# Nanobody variants against MJ0448

The target is the uncharacterized protein MJ0448 from *Methanocaldococcus jannaschii*.

Target sequence: MIKILVDNTAYKKFFAQHGFSALIEINNKRILFDAGQNSITLRENLRLFNEKEGFDYIVLSHGHYDHCDGLKYVIENDLINGKVIAHKDAFLDKYAGNRYIGIDEEIKEYLLKKADLEIIEEPYKIDKDIIVSGYVPREYEYEMEEFQCIKDGKRVKDEVNDDMFLIAKGILITGCSHSGIINVVEYGKKLSEIKGVLGGFHLVGVSDNYLNRIVDYFKSQDFWIMPMHCTGFKALTKLSQLNNFVYGHVGKIIGI

Starting nanobody, numbered sequentially like the target: QVQLVESGGGMVQPGGSLRLSCAASGFEFDDYRMSWVRRAPGKGPEWVSLISRSAGTYSYADSVEGRFTISRDNAKNTLYLQMNSLKPEDTALYYCARDEGVAESGSDYWGQGTQVTVSS

Here is the predicted structure of the unmutated complex.
Amino acid sequence: MIKILVDNTAYKKFFAQHGFSALIEINNKRILFDAGQNSITLRENLRLFNEKEGFDYIVLSHGHYDHCDGLKYVIENDLINGKVIAHKDAFLDKYAGNRYIGIDEEIKEYLLKKADLEIIEEPYKIDKDIIVSGYVPREYEYEMEEFQCIKDGKRVKDEVNDDMFLIAKGILITGCSHSGIINVVEYGKKLSEIKGVLGGFHLVGVSDNYLNRIVDYFKSQDFWIMPMHCTGFKALTKLSQLNNFVYGHVGKIIGI
Amino acid sequence: QVQLVESGGGMVQPGGSLRLSCAASGFEFDDYRMSWVRRAPGKGPEWVSLISRSAGTYSYADSVEGRFTISRDNAKNTLYLQMNSLKPEDTALYYCARDEGVAESGSDYWGQGTQVTVSS
């Protein structure tokens, strides 16, 4: 079962916020994929789902605040029962222009010093039905927002090498797809059969030509899509016309 | 009832200093990144500075870097902007804002603003 905990759109009683989080519960494992951007939204949406238990795994899709900083709630309430899985670059100081967009420093310090942190670059199996991608190869052309990070005291281009996704029983879950959504899906196909793709496709601000290529790509696929979070309104208006489109929001429950 | 109330604006000569304050209420202040945004006459909103939830990381627009210092006191639910070496170009209405987005449409919550006027 997959529950959408944080997204820019919410159903009825749930709270919306810019960010992403999903709860995956299969094979007696509870996995938190991202945590949104603050404690309040994550806490209240968990309460509304009547979800009280801690998490056996936490997976960070990448090191941006709107995916990680809801971990304040998780940490302060002792809800980490096992491993935190991330790429090492998730912990870099990250910027969009001059604006800091990385993980809050107190959360980063806890994850690096106190958590049972599993740093990965290669595919990582949680069990037979659950795979975390690791680094996503960039084999297809894509458009990406310009980001920066600090490496060795220097501000350099951030390619967001920490962008990762999770597959649970053929459902691909992505945070923002900063490696390009086609690269995400095509790499996912090498790791598992794909039945559906959900999360942020990061199509805000892309060219019309690139957006049309994305629409054509998904039109030919035999899996459903649930684009959310950073996908963007213009992209949603085009993707929603596809027969395999599913409307996504906080409060959505996906059976697996 | 989210409230953000800015204060500390005024008139000052070029080269002068001002300290802005923002009193926050109606929400858990230490759960949000905070920003200062300004609106100069005849211009749209301009992001000035951002501070992380725990106050460990700061960001500044190029136009104010080295002259302005953002800070916060989470125990007092207060955001600050120390403005030094003020220039006529800094004349604007300064807003305190909750910073909830990466894109241009950032915060949905901001105060009424405090006027800063820098003139000889």

Nothing here is measured in an experiment: all structures and binding effects are computational predictions.

## Arg33 to Phe, Arg53 to His, Gly101 to Ala

What happens when the starting binder, our reference, changes Arg33 to Phe, Arg53 to His and Gly101 to Ala? Predicted affinity falls steeply. In the reference, Arg33 hydrogen-bonds to the target's Tyr65 and Tyr100 backbone, Arg53 bonds to its Asp69 backbone, and Gly101 grazes its surface. Phenylalanine's side chain cannot replace Arg33's bonds, which may matter, but the variant has no reliable pose to inspect.

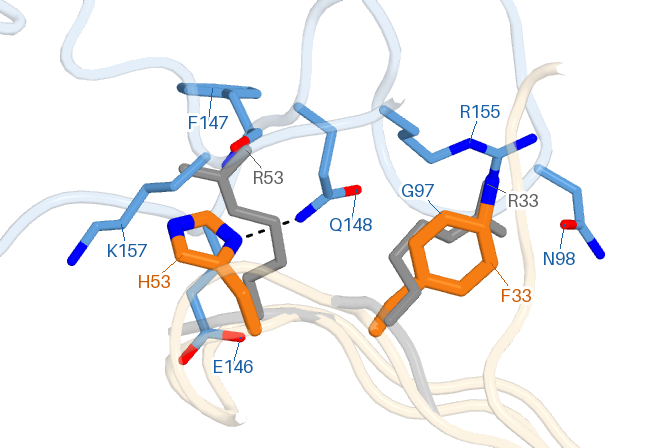
Arg53 to His and Arg33 to Phe, overlaid on the variant's pose, with old side chains gray, new ones orange and target residues, including Asn98 and Phe147, blue. Each close-up shows one of several predicted models, with close polar atoms joined by dashes; a bond that most other predictions lack is treated as absent in the text.

## Tyr32 to His, Ser54 to Asn

How does the binder fare with Tyr32 to His and Ser54 to Asn? It ranks far worse and cannot be placed with confidence. Tyr32 only brushes target Asn38, whereas Ser54 hydrogen-bonds to target Asp104 and Glu105. A small hydroxyl may fit those acids better than an amide, though neither change is tested alone.

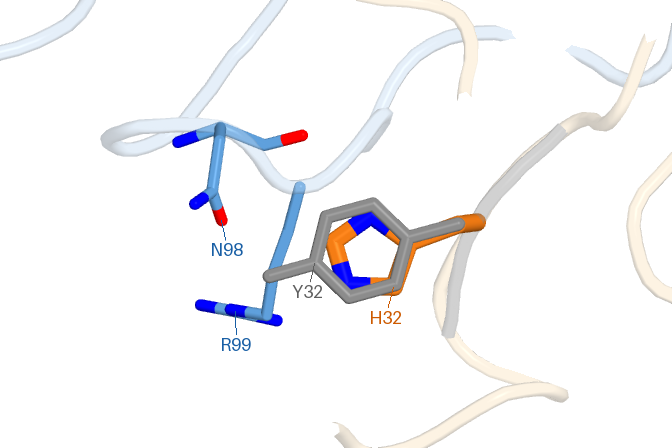
Tyr32 to His, overlaid on the variant's pose, with target Asn98 and Arg99.

## Ser52 to Lys, Gly101 to Asn, Val102 to Gln

What about Ser52 to Lys, Gly101 to Asn and Val102 to Gln? The predicted loss is large, and the pose uncertain. The reference's Ser52 hydrogen-bonds to target Glu105, while the other two residues skim target His18. Lysine looks attractive beside an acid, but it may be too long for a serine's place.

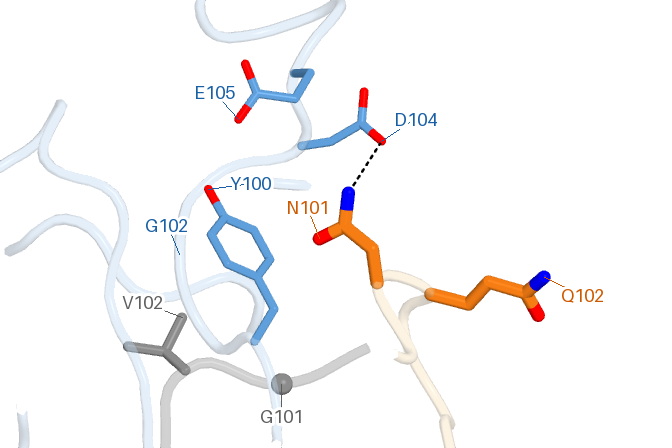
Gly101 to Asn and Val102 to Gln, overlaid on the variant's pose, with target Tyr100, Asp104 and Glu105.

## Arg53 to Trp, Ala55 to Gly, Gly101 to Ser

Where would you rank Arg53 to Trp with Ala55 to Gly and Gly101 to Ser? It ranks slightly better and becomes the reference. Arg53, in CDR2, sits near the like charge of target Lys72. Tryptophan gives up the bond to the target's Asp69 backbone but lies across Asp69, Lys72, Asp104, Glu106 and Ile107. Broader packing without repulsion plausibly helps, although the credit belongs to the set. Gly55 makes no lasting contact, and Ser101 only faint ones.

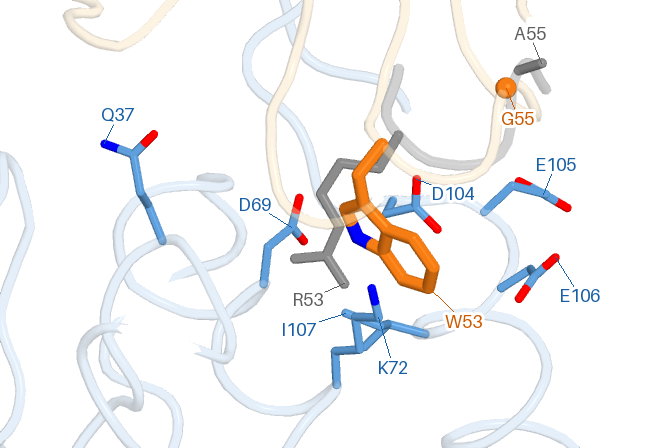
Arg53 to Trp and Ala55 to Gly, with target Asp69, Lys72, Asp104, Glu106 and Ile107.

## Trp53 to Arg, Ser101 to Gly, Glu104 to Arg

What follows from changing the binder's Trp53 to Arg, Ser101 to Gly and Glu104 to Arg? Predicted binding is greatly reduced, with no dependable pose. The tryptophan's packing is gone, yet the starting binder docks with Arg53 and Gly101. Suspicion therefore falls on the charge reversal at binder position 104, although that glutamate has no stable contact to explain it.

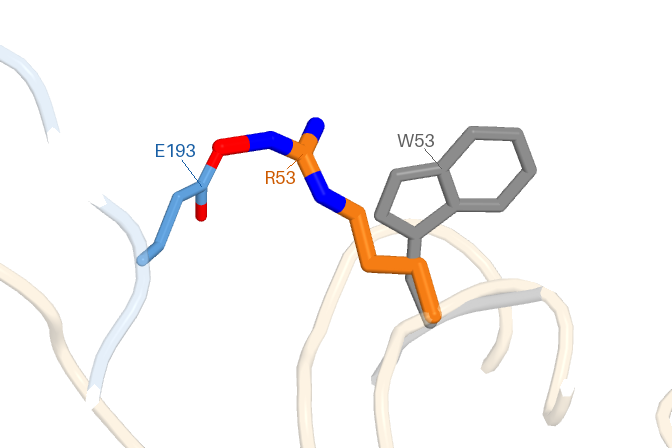
Trp53 to Arg, overlaid on the variant's pose, with target Glu193.

## Asp31 to Val, Gly56 to Asn

Do Asp31 to Val and Gly56 to Asn move the ranking? Predicted binding is essentially unchanged, so the reference stays. Asp31, in CDR1, bonds to the target's Ser39 and Ile40 backbone and forms a salt bridge with its Lys72. Valine keeps only packing, and binder Asp30 also lets go of Lys72. Asn56 hardly reaches the target. New hydrogen bonds elsewhere, including one from Trp53 to target Asp69, may compensate.

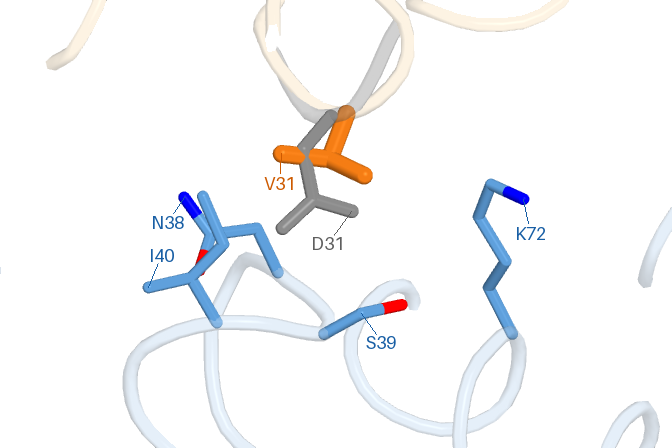
Asp31 to Val, with target Asn38, Ser39, Ile40 and Lys72.

## Asp31 to Gln, Glu100 to Ser

And Asp31 to Gln with Glu100 to Ser? This variant ranks about level and is not kept. Gln31 hydrogen-bonds to target Ser39 but lacks the salt bridge, while Ser100 loses Glu100's backbone bonds to target Gln37 and Tyr65. Other bonds appear, such as binder Arg33 to target Tyr65, suggesting a roughly even exchange.

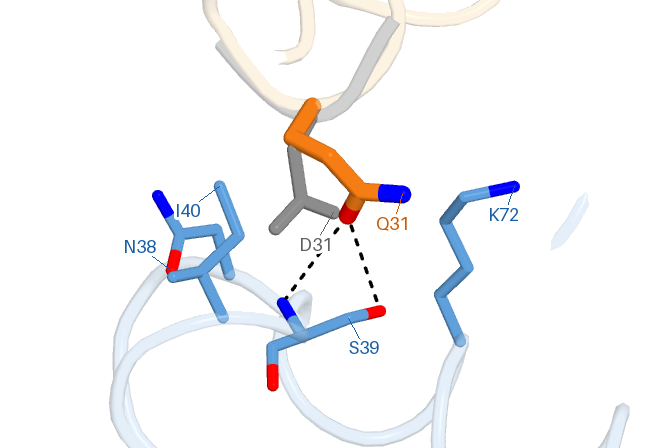
Asp31 to Gln, with target Asn38, Ser39, Ile40 and Lys72.

## Trp53 to Arg, Glu100 to Asp, Ser101 to Gly

What would you expect from Trp53 to Arg, Glu100 to Asp and Ser101 to Gly? Predicted affinity falls sharply, and the binder docks differently. Arg53 now lies against target Tyr65 and Tyr100, away from the tryptophan's patch, and the Asp100 backbone bonds to target Arg155. Shortening the acid while removing the tryptophan may undermine the original arrangement.

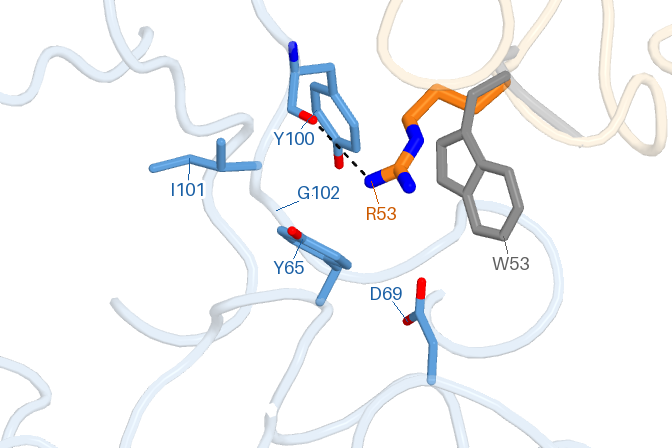
Trp53 to Arg, overlaid on the variant's pose, with target Tyr65, Asp69 and Tyr100.

## Arg33 to Trp, Leu50 to Ile

How do Arg33 to Trp and Leu50 to Ile compare with the reference? They bring a large predicted loss and no trustworthy pose. Both original residues meet target Tyr100, Arg33 by bonding to its backbone and Leu50 by packing. As with phenylalanine, a rigid ring may be a poor substitute for arginine's flexible hydrogen-bond donor.

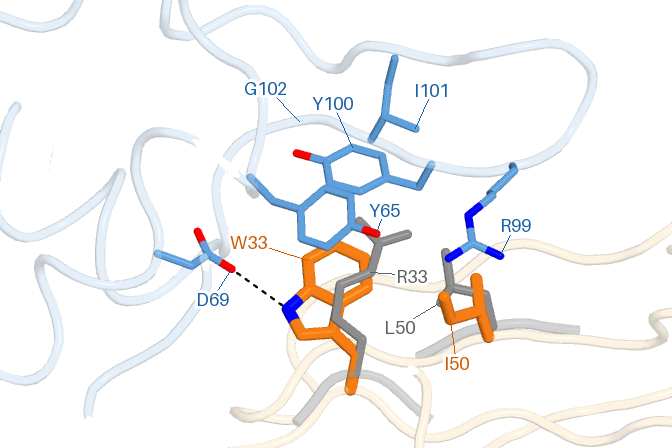
Arg33 to Trp and Leu50 to Ile, with target Tyr65, Arg99 and Tyr100.

## Leu50 to Val, Val102 to Trp

What do Leu50 to Val and Val102 to Trp do together? Predicted affinity rises slightly, making this the reference. Val102, in CDR3, rests against target His18; tryptophan instead reaches the target's Tyr65, Ala96, Ile101, Glu145 and Phe147. This largely nonpolar patch seems suited to a broad ring. Binder position 50 also shifts from target Tyr100 to Arg99, so the contributions cannot be separated.

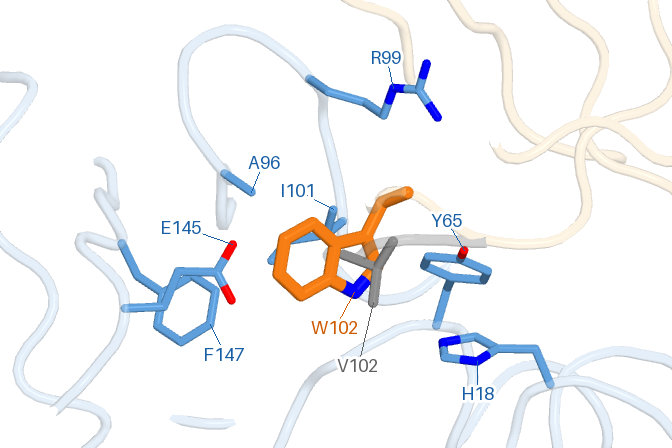
Val102 to Trp, with target His18, Tyr65, Ala96, Ile101 and Phe147.

## Asp31 to Tyr, Glu104 to His

Which way do the binder changes Asp31 to Tyr and Glu104 to His push? They are predicted to diminish binding greatly. Tyr31 lies against target Ile40 and Lys72 without aspartate's polar bonds, while His104 gains a hydrogen bond to target Arg99. The Val31 variant tolerates losing those same bonds, so tyrosine's bulk or the removal of Glu104 may be responsible. The contacts do not settle it.

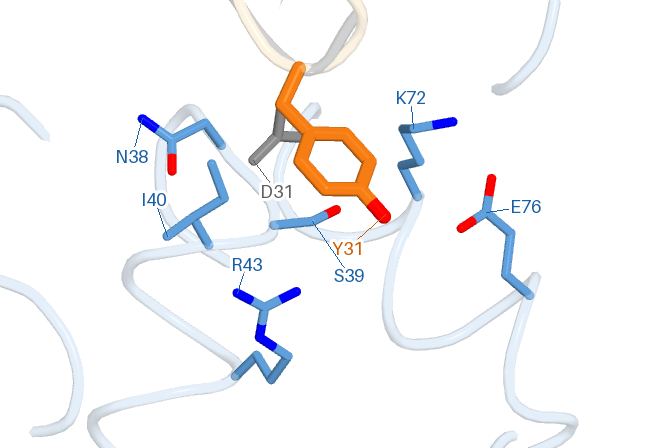
Asp31 to Tyr, with target Asn38, Ser39, Ile40 and Lys72.

## Thr57 to Asp

What does Thr57 to Asp do on its own? Predicted binding stays about the same, as does our choice of reference. Aspartate preserves threonine's packing against target Tyr100 and adds hydrogen bonds to that residue and the target's Glu105 backbone. It also brings negative charge near target Asp93, Asp104 and Glu105, which probably offsets the benefit.

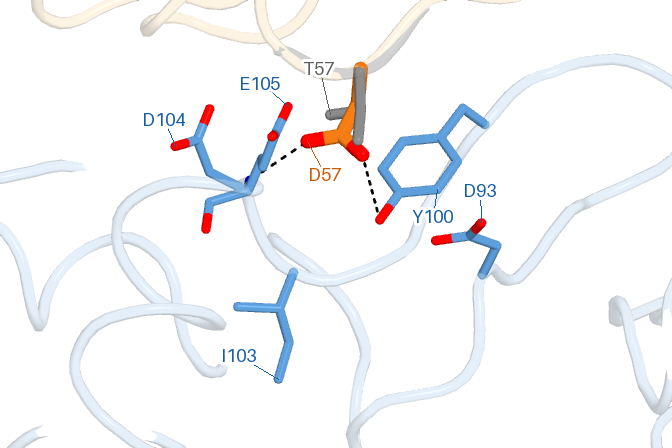
Thr57 to Asp, with target Asp93, Tyr100, Asp104 and Glu105.

## Arg33 to Tyr, Thr57 to Ala

Where does Arg33 to Tyr with Thr57 to Ala land? It ranks far worse, with its placement unresolved. Both changes remove side chains that engage target Tyr100. Every variant with an aromatic residue at binder position 33 fares badly, which points toward arginine's importance, though each carries other changes too.

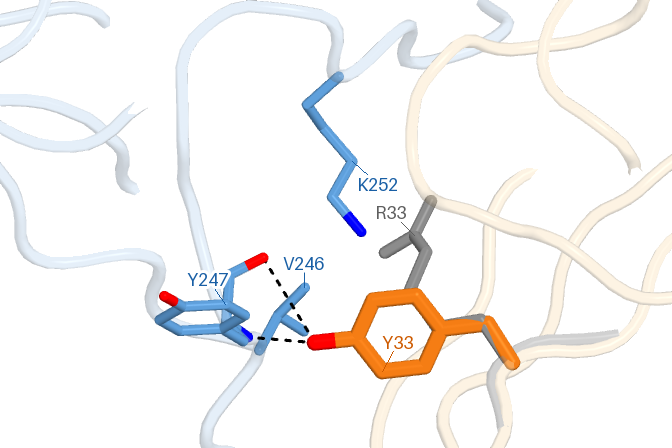
Arg33 to Tyr, overlaid on the variant's pose, with target Val246, Tyr247 and Lys252.

## Thr57 to Ser, Ser107 to Phe

How about Thr57 to Ser with Ser107 to Phe? Predicted binding is improved, and both changes are kept. Ser57 retains contact with target Tyr100 and, like aspartate, bonds to the target's Glu105 backbone, but without adding charge. Phe107 lies against target Arg99, where serine has no persistent contact, perhaps allowing a cation–π interaction. Either change, or both, could supply the gain.

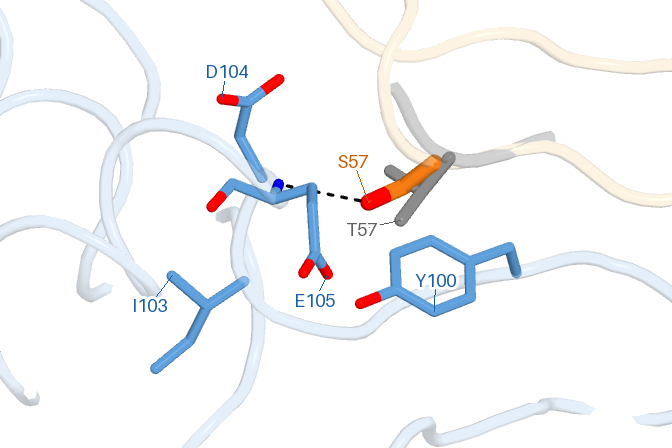
Thr57 to Ser, with target Tyr100, Ile103, Asp104 and Glu105.

## What the predictions favor

The best design ranks far above the start. It carries Leu50 to Val, Arg53 to Trp, Ala55 to Gly, Thr57 to Ser, Gly101 to Ser, Val102 to Trp and Ser107 to Phe.

Its sequence: QVQLVESGGGMVQPGGSLRLSCAASGFEFDDYRMSWVRRAPGKGPEWVSVISWSGGSYSYADSVEGRFTISRDNAKNTLYLQMNSLKPEDTALYYCARDESWAESGFDYWGQGTQVTVSS

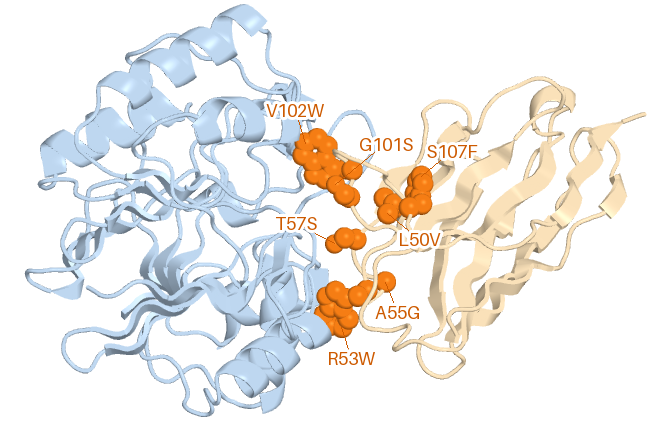
The whole complex, with the target pale blue, the binder pale orange and side chains that differ from the start as orange spheres.

So what does this target want? The predictions favor aromatic side chains at particular binder positions: Trp53 across the target's Asp69, Lys72 and Ile107, Trp102 against its Tyr65, Ile101 and Phe147, and Phe107 beside its Arg99. Each arrives with other changes, so its individual value is inferred.

They also favor keeping a polar network. Binder Arg33 reaches the target's Tyr100 backbone, and small, neutral serines at 52, 54 and 57 bond to its Asp104 and Glu105 stretch. Binder acids pair with target bases: Glu28 with Arg43, Asp30 and Asp31 with Lys72, and Asp99 with Arg99, although variants with valine or glutamine at 31 hold their rank. The framework's Trp47, Tyr60 and Asp62, never varied here, meet target Asn98.

An acid at binder position 57 offers no predicted gain. The changes to be wary of are rings at 33, longer side chains at 52 or 54, tyrosine at 31, replacement of Glu104, and Asp100 combined with the loss of Trp53. All accompany large predicted losses, though none is tested alone.